# Design review: an antibody Fv against a Characoidei pyrin domain protein

The target was a pyrin domain-containing protein from Characoidei, possibly represented here by a single domain.

Target: MNIYSDYYTALEELNAEELKRFQWHLVQGVLDGKPPMAKVKVEGVSLDETVTQLMQFYDDKVAVNVTMTALRRMNQNQLARQLDQVLISGNGPPSSPSVTCNP

Its site was mostly helical, combining the N-terminal stretch with parts of later helices and offering acidic, polar and hydrophobic side chains. The binder was an antibody Fv.

Starting design: VH: DVQLQESGPGLVKPSQSLSLTCTVTGYSSNTIYQWNWIRQFPGNKLEWMGYITQKGKTHYNPSLKSRISITRDTSKNQFFLQLNSVTTEDTATYYCAILRSSSNYWGQGTLVTVSA VL: DIVLTQSPTIMSVSPGEKVTLTCSASSSIGPYQLYWYQQKPGSSPKVWIYSASNLASGVPARFSGSGSGTSYSLTISSMEAEDAASYFCLQRVGPYLTFGGGTKLELK

Structure prediction before any mutation:
Amino acid sequence: MNIYSDYYTALEELNAEELKRFQWHLVQGVLDGKPPMAKVKVEGVSLDETVTQLMQFYDDKVAVNVTMTALRRMNQNQLARQLDQVLISGNGPPSSPSVTCNP
Amino acid sequence: DVQLQESGPGLVKPSQSLSLTCTVTGYSSNTIYQWNWIRQFPGNKLEWMGYITQKGKTHYNPSLKSRISITRDTSKNQFFLQLNSVTTEDTATYYCAILRSSSNYWGQGTLVTVSA
Amino acid sequence: DIVLTQSPTIMSVSPGEKVTLTCSASSSIGPYQLYWYQQKPGSSPKVWIYSASNLASGVPARFSGSGSGTSYSLTISSMEAEDAASYFCLQRVGPYLTFGGGTKLELK
């Protein structure tokens, strides 16, 4: 699933220090049973490269969970919730007749 | 659904400022958007002008950086374009837009003519 | 800054013919950053293909997108009258968006 623009739009709300902290979490590892990202791939790189590396390293579902978990550990809970609504509910067609992605 | 509508003067004199409003309906505060201004010149060439984020961060096309300002009024679900020191080369159809990966929302566009 | 070049500027195609529109970037870009837009006269542009190869909702299956690096293509397997429109590629690098000059696709 190619959702680069949605990741970028959500994560650009982070300032420079918050982006560095997000990258640090990606290197430390955020999900049990999933490998952390290599430091050389994400440390000190731009936001667009961070998103590109994240999407290349993890499959779609893992990438969403890693991103959400990292944001929550940074106390970015509102951003994590907003991203959850965009990425998870916006991934692929609705499977329920009563479900719509956004009002 | 989210809908966008551009409004503002259709005629502006050279050296003055162009000011446009984008009114947004169907907006959800739970959704993160980038609020874009895009223009289309006679001859159909498109130019991205800039956007403003949910938290108010702005990004501008470097070719316009000295002349452009994008702002928003969250209480009215509106965002604004100001382009200073216009010339006849700024004559274009101006669109406001939300650009997402798989779906985009564009206004109908408003023609602004710059002439004496 | 990246320049997107689309050629040809105008293409006339008979019904049923295969159409290939190209978008060349001045430097390498990722497929996630590349979009195609369709615009008909009197209407705003509409996203047609996102992330180089994914069809937007409602886009007919005869359309496809491909490419990598500096070269991207939009293909129509069999031209239909409703496909006559202008097509633009768009690239996003960080916050910045760049449109190609467009190709006007006409029906012969």

Structures and outcomes all came from computation, and none was confirmed by experiment. Each round changed the baseline, the best design up to then. Numbering is sequential along each chain, not by an antibody scheme. Binder residues are labelled heavy or light; unlabelled residues are the target's.

## Round 1: heavy p.Gln34Phe + p.Thr53Pro + light p.Tyr35Phe

Heavy Gln34 in CDR-H1 hydrogen-bonded to Thr9 and Glu12, heavy Thr53 in CDR-H2 rested against Glu12, and light Tyr35 grazed Ser5. The predicted effect of these changes on binding was severely detrimental. No reliable pose emerged. Stripping polar groups from a polar interface may have contributed, as may proline's rigidity.

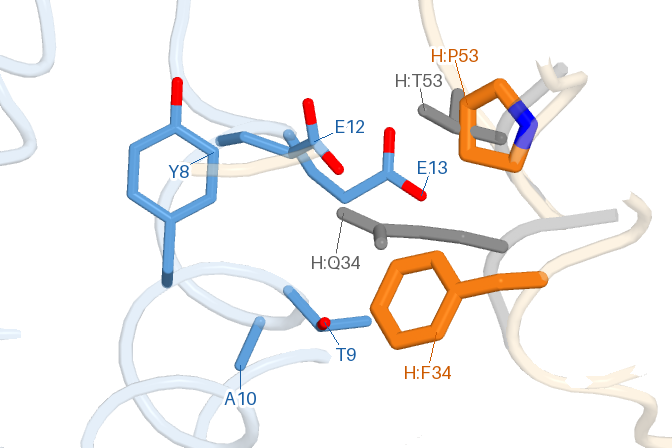
Heavy p.Gln34Phe + p.Thr53Pro laid onto the baseline pose near Thr9, Glu12 and Glu13, with old side chains gray, new ones orange and target residues blue. Each close-up shows one of several predicted models, with close polar atoms joined by dashes; some don't hold up in repeat predictions, and the text doesn't count them.

## Round 2: heavy p.Asn30Ser + light p.Ser53Gln

Heavy Asn30 brushed Gln82 and Gln85, while light Ser53 had no consistent target contact. After the changes, predicted affinity was about level with the baseline. Heavy Ser30 kept the same faint contacts and light Gln53 found none, suggesting that both positions were peripheral.

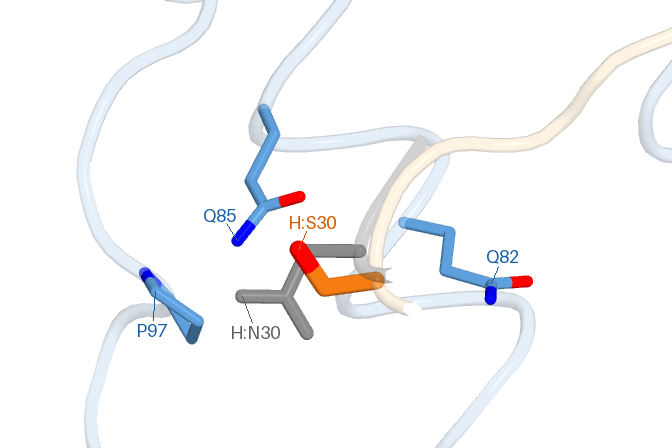
Heavy p.Asn30Ser beside Gln82 and Gln85.

## Round 3: light p.Val93Lys

Light Val93 in CDR-L3 only skimmed Asp48. On a quick pass, lysine seemed to help predicted binding, and the variant became the baseline. Light Lys93 made faint contact with Tyr4 and Asp48. A positive charge near the aspartate plausibly explained the gain, although a salt bridge appeared only in later models.

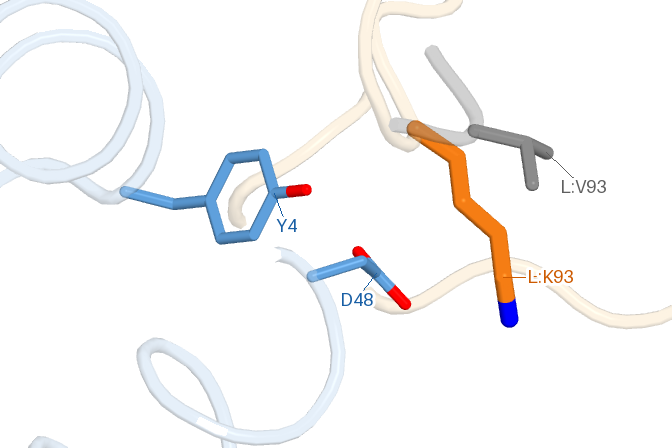
Light p.Val93Lys beside Tyr4 and Asp48.

## Round 4: heavy p.His59Asn + light p.Arg92Trp + p.Pro95Arg

Heavy His59 hydrogen-bonded to Glu12; in CDR-L3, light Arg92 lay against Ser5 and light Pro95 against Tyr8. The computed effect on binding was neutral, so the baseline stayed. Heavy Asn59 preserved the bond, light Trp92 covered Tyr4 and Ser5, and light Arg95 made a backbone hydrogen bond with Tyr8. Gains and losses may have cancelled.

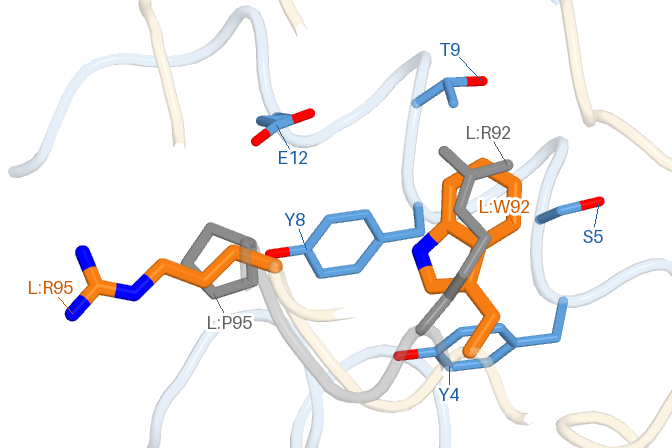
Light p.Arg92Trp + p.Pro95Arg near Tyr4, Ser5 and Tyr8.

## Round 5: heavy p.Thr31Asn

Heavy Thr31 in CDR-H1 sat at the fringe of Gln82 and Val86. With asparagine there, the binder showed much the same predicted affinity, and the change was not kept. Heavy Asn31 also brushed Gln85, but every contact stayed faint, probably too faint to matter.

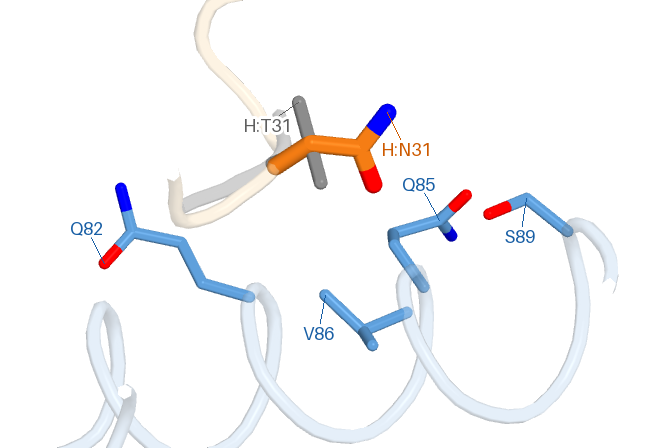
Heavy p.Thr31Asn near Gln82, Gln85 and Val86.

## Round 6: heavy p.Asn30Ala + light p.Gly30Lys + p.Tyr32Phe

Heavy Asn30 grazed Gln82 and Gln85. In CDR-L1, light Gly30 had no regular partner and light Tyr32 leaned on Tyr4 and Met55. The set seemed to help modelled binding and was carried forward.

Light Phe32 added Thr52 to that packing, light Lys30 just reached Thr52 and Gln56, and heavy Ala30 stayed marginal. Backbone bonds from heavy Gln54 and Lys55 to Glu13 dropped out. A ring without its hydroxyl may have suited this largely nonpolar patch, but no change was isolated.

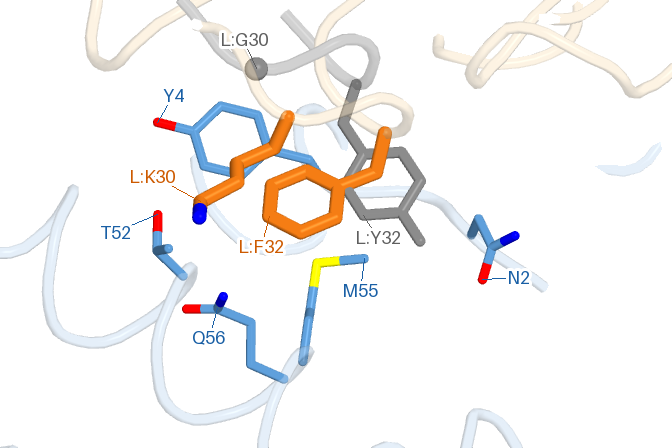
Light p.Tyr32Phe + p.Gly30Lys near Tyr4, Thr52, Met55 and Gln56.

## Round 7: heavy p.Ser29Ile + p.Ser101Thr + light p.Gly94Lys

Heavy Ser29 and light Gly94 made backbone hydrogen bonds with Gln82 and Tyr4, respectively. Heavy Ser101 in CDR-H3 touched Ile3 and bonded to Ser5. The predicted effect on binding was detrimental, and the set was dropped.

The pose shifted. Heavy Ile29 left the target and heavy Thr101 kept only glancing contacts, although light Lys94 held its bond and lay against Tyr4 and Tyr8. Extra bulk at these small residues may have displaced the loops.

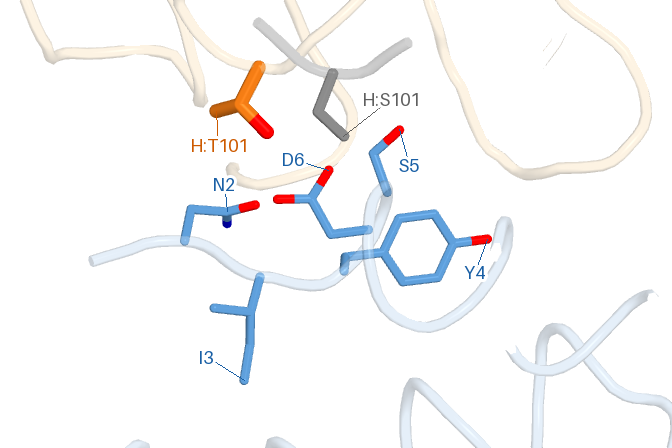
Heavy p.Ser101Thr near Ile3, Ser5 and Asp6.

## Round 8: heavy p.Ile32Ala + p.Tyr51Trp + p.Arg100Lys

Heavy Ile32 nestled against Thr9, Ala10, Leu79 and Gln82. Heavy Tyr51 hydrogen-bonded to Glu12, and heavy Arg100 skimmed Ser5 and Asp6. After the changes, predicted affinity fell far below the baseline. The pose was too uncertain to assign contacts. Losing both the isoleucine's hydrophobic bulk and the tyrosine's hydroxyl was a plausible cause.

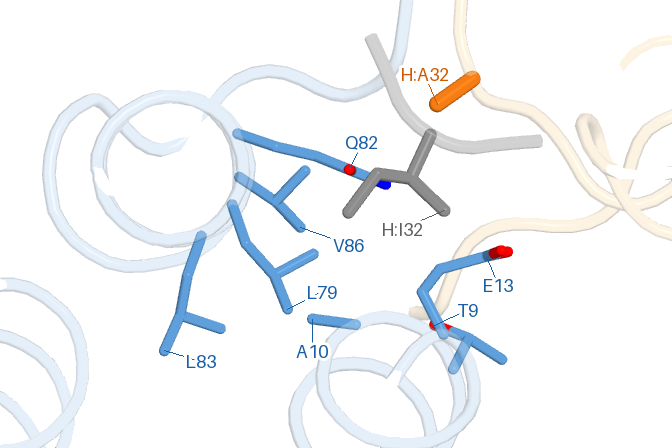
Heavy p.Ile32Ala near Thr9, Ala10, Leu79 and Gln82.

## Round 9: heavy p.Gln34Thr

Heavy Gln34 rested on Thr9 and hydrogen-bonded to it. Threonine looked binding-neutral in the model and was not adopted. Heavy Thr34 retained the packing without the bond, suggesting that the bond was dispensable.

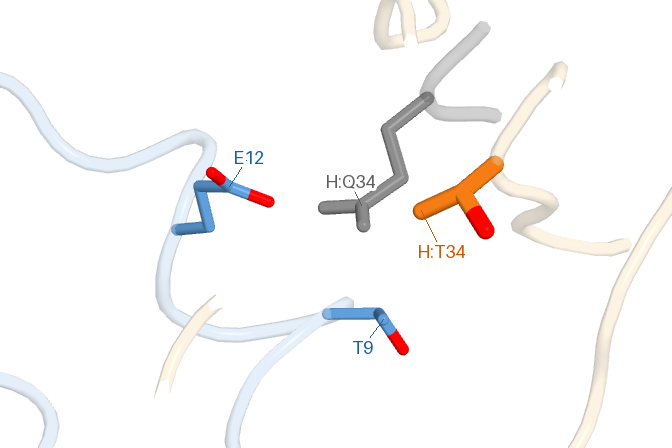
Heavy p.Gln34Thr beside Thr9 and Glu12.

## Round 10: heavy p.Ser102Thr

Heavy Ser102 in CDR-H3 touched Gly90 and bonded to its backbone. The effect of threonine on predicted binding was neutral, leaving the baseline in place. Heavy Thr102 only brushed Ile3 and Asn91, so the Gly90 bond apparently contributed little.

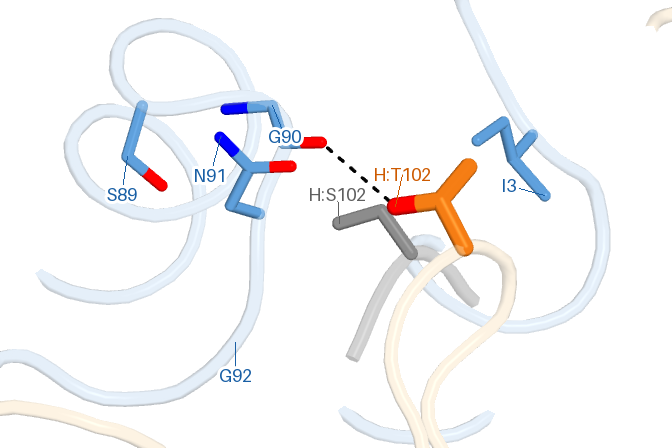
Heavy p.Ser102Thr near Ile3, Gly90 and Asn91.

## Round 11: heavy p.Ser29Ile + light p.Phe32Tyr

Heavy Ser29 held its backbone bond with Gln82, and light Phe32 covered Tyr4, Thr52 and Met55. After these changes, the binder lost predicted affinity relative to the baseline.

Heavy Ile29 again disengaged. Light Tyr32 hydrogen-bonded to Thr52 but gave up Met55, and the salt bridge from light Lys93 to Asp48 disappeared. The new bond apparently did not offset these losses, and either change could have been responsible.

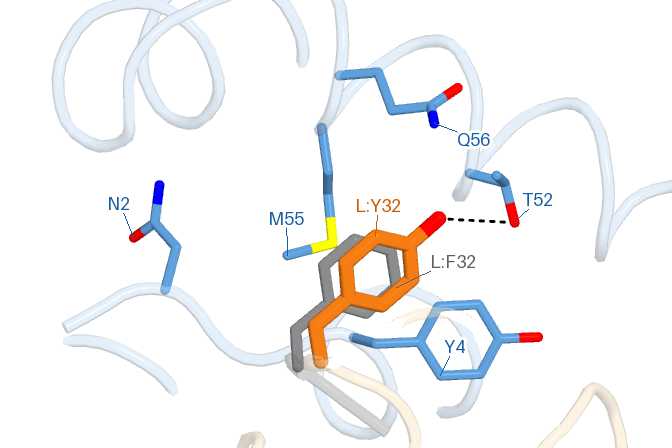
Light p.Phe32Tyr near Tyr4, Thr52 and Met55.

## Round 12: heavy p.Ile32Pro + light p.Lys30Ser

Heavy Ile32 contacted Thr9, Ala10, Leu79 and Gln82, while light Lys30 grazed Thr52 and Gln56. The pair seemed to hurt predicted binding and was discarded.

Heavy Pro32 retained only Gln82, and light Ser30 just brushed Thr52. Heavy Ser29 lost its Gln82 bond, although CDR-H2 gained bonds to Glu13 on balance. Proline probably filled the space between the target's helices less well, though the serine could also have contributed.

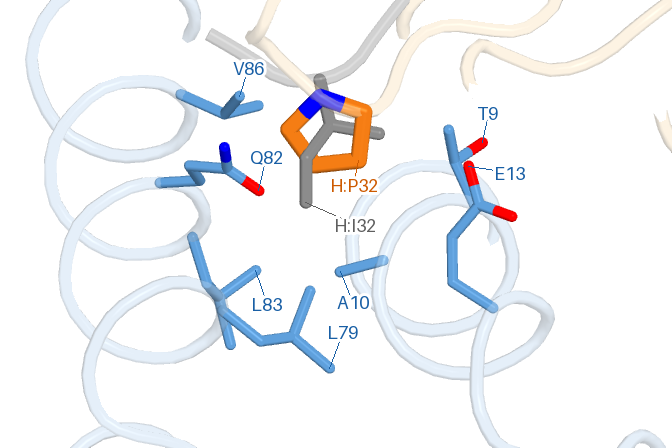
Heavy p.Ile32Pro near Thr9, Ala10, Leu79 and Gln82.

## Round 13: heavy p.Tyr105Trp + light p.Lys30Trp

Heavy Tyr105 made no lasting target contact, and light Lys30 lay at the edge of Thr52 and Gln56. The modelled effect on binding was neutral, and neither change was kept. Heavy Trp105 stayed clear of the target, while light Trp30 settled against both residues. More contact at this rim evidently did not guarantee a gain.

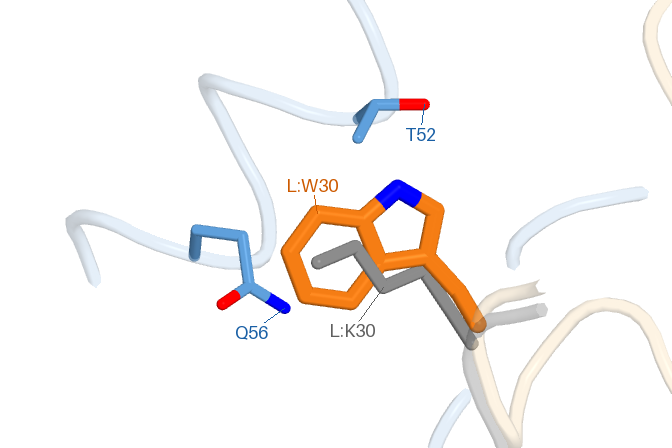
Light p.Lys30Trp beside Thr52 and Gln56.

## Round 14: heavy p.Ser29Glu + p.Tyr105Asp + light p.Phe32Gln

Heavy Ser29 bonded through its backbone to Gln82, heavy Tyr105 had no steady partner, and light Phe32 sat on Tyr4, Thr52 and Met55. With the changes, predicted affinity dropped below the baseline.

Heavy Glu29 preserved the bond and heavy Asp105 stayed out of contact, but light Gln32 abandoned the patch for Asn2. Lost aromatic packing was a likely cause, though added negative charge near an acidic site may also have mattered.

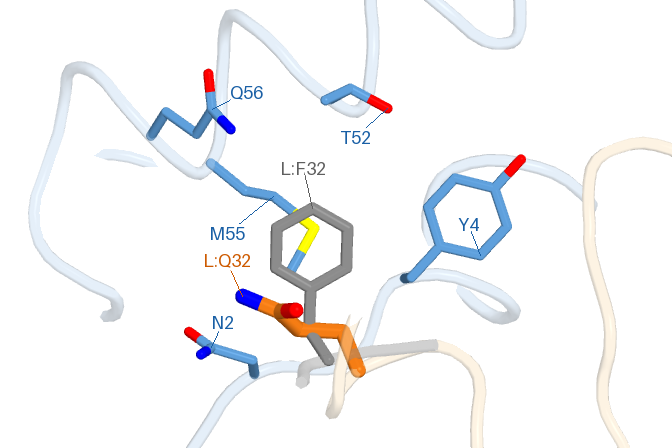
Light p.Phe32Gln near Asn2, Tyr4, Thr52 and Met55.

## Round 15: heavy p.Thr31Ser + p.Tyr51Leu + light p.Phe32Leu

Heavy Thr31 skimmed Gln82 and Val86, heavy Tyr51 packed against and bonded to Glu12, and light Phe32 spanned Tyr4, Thr52 and Met55. The set seemed to hurt computed binding and was not retained.

Heavy Ser31 remained marginal, heavy Leu51 lost Glu12, and light Leu32 kept Thr52 and Met55 but not Tyr4. The Asp48 salt bridge also went. Leucine offers neither a hydroxyl nor a ring, so either leucine could have been costly.

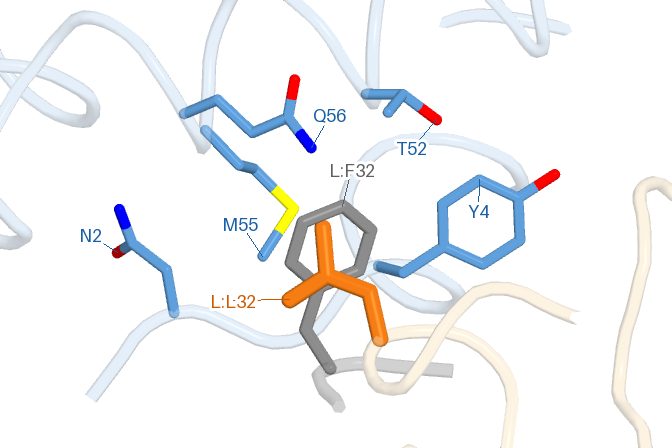
Light p.Phe32Leu near Tyr4, Thr52 and Met55.

## Round 16: heavy p.His59Phe + light p.Ser57Thr

Heavy His59 hydrogen-bonded to Glu12, while light Ser57 had no consistent contact. The effect on predicted binding was neutral, so the baseline stood. Heavy Phe59 rested against Glu12, and light Thr57 stayed uninvolved. New bonds from heavy Gln54 and Lys55 to Glu13, and from heavy Lys57 to the Glu12 backbone, may have compensated.

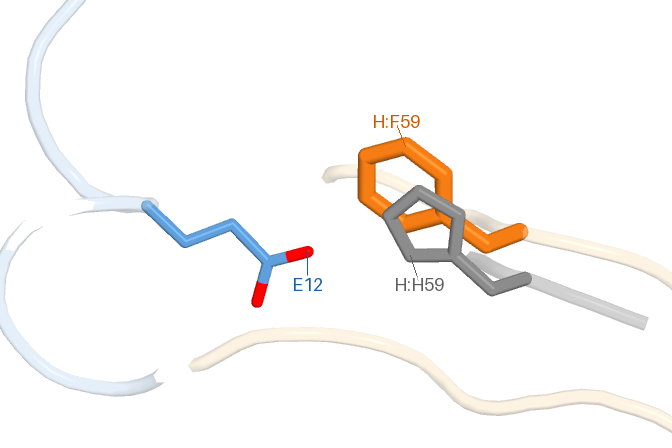
Heavy p.His59Phe beside Glu12.

## Round 17: heavy p.Thr31Asn + light p.Leu97Tyr

Heavy Thr31 brushed Gln82 and Val86, and light Leu97 in CDR-L3 had no stable target contact. After the changes, the binder gained predicted affinity and became the baseline.

Heavy Asn31 made a backbone hydrogen bond with Gln82, and light Tyr97 grazed Ser5. Heavy Gln54 and Lys55 regained backbone bonds to Glu13, and light Arg92 bonded to the Ser5 backbone. Bonds from heavy Ser101 and light Tyr35 to Ser5, and from heavy Gln34 to Thr9, were lost. Asparagine alone had been neutral on an earlier baseline, so the gain may have needed the tyrosine or the intervening changes.

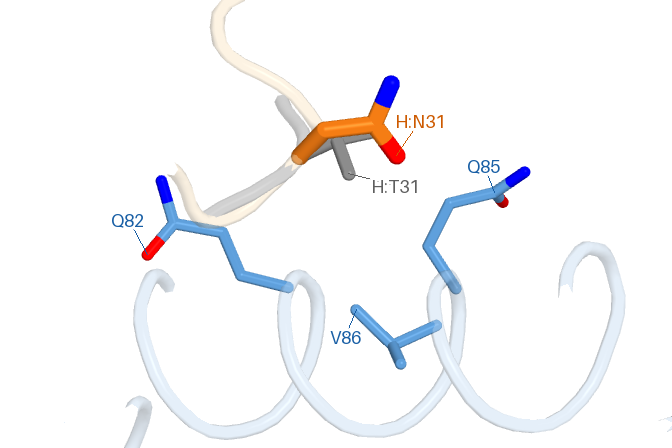
Heavy p.Thr31Asn near Gln82, Gln85 and Val86.

## The resulting design

The best design came from round 17 and carried heavy p.Asn30Ala + p.Thr31Asn + light p.Gly30Lys + p.Tyr32Phe + p.Val93Lys + p.Leu97Tyr. Its predicted binding was far better than the start's, and its interface was modelled with confidence.

Final design: VH: DVQLQESGPGLVKPSQSLSLTCTVTGYSSANIYQWNWIRQFPGNKLEWMGYITQKGKTHYNPSLKSRISITRDTSKNQFFLQLNSVTTEDTATYYCAILRSSSNYWGQGTLVTVSA VL: DIVLTQSPTIMSVSPGEKVTLTCSASSSIKPFQLYWYQQKPGSSPKVWIYSASNLASGVPARFSGSGSGTSYSLTISSMEAEDAASYFCLQRKGPYYTFGGGTKLELK

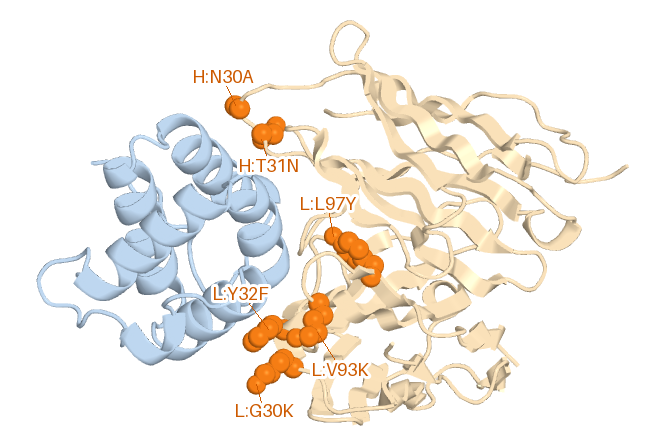
The whole final complex, with the target pale blue, the binder pale orange and side chains that differ from the start as orange spheres.

## What this target wants from a binder

The predictions favored a positive charge at light 93, where lysine ultimately formed a salt bridge with Asp48. This was the only improvement traced to a single change. They also favored phenylalanine at light 32 over Tyr4, Thr52 and Met55, branched hydrophobic isoleucine at heavy 32 against Ala10 and Gln82, and tyrosine at heavy 51 bonding to Glu12. Every set that replaced one of these three residues fared worse, though always with other changes present.

Polar contacts completed the final model. Heavy Ser29 and Asn31 made backbone bonds with Gln82, as heavy Gln54 and Lys55 did with Glu13 and light Gly94 with Tyr4. Heavy Ser101 engaged Asp6, and light Arg92 engaged Ser5 and Thr9. Heavy 59 and 102 and light 30 were more forgiving, and heavy 34 accepted threonine.

The predictions argued against shrinking heavy 32, removing the hydroxyl at heavy 51, putting a polar or aliphatic side chain at light 32, or placing isoleucine at heavy 29. The combination of heavy Phe34, heavy Pro53 and light Phe35 was also strongly disfavored.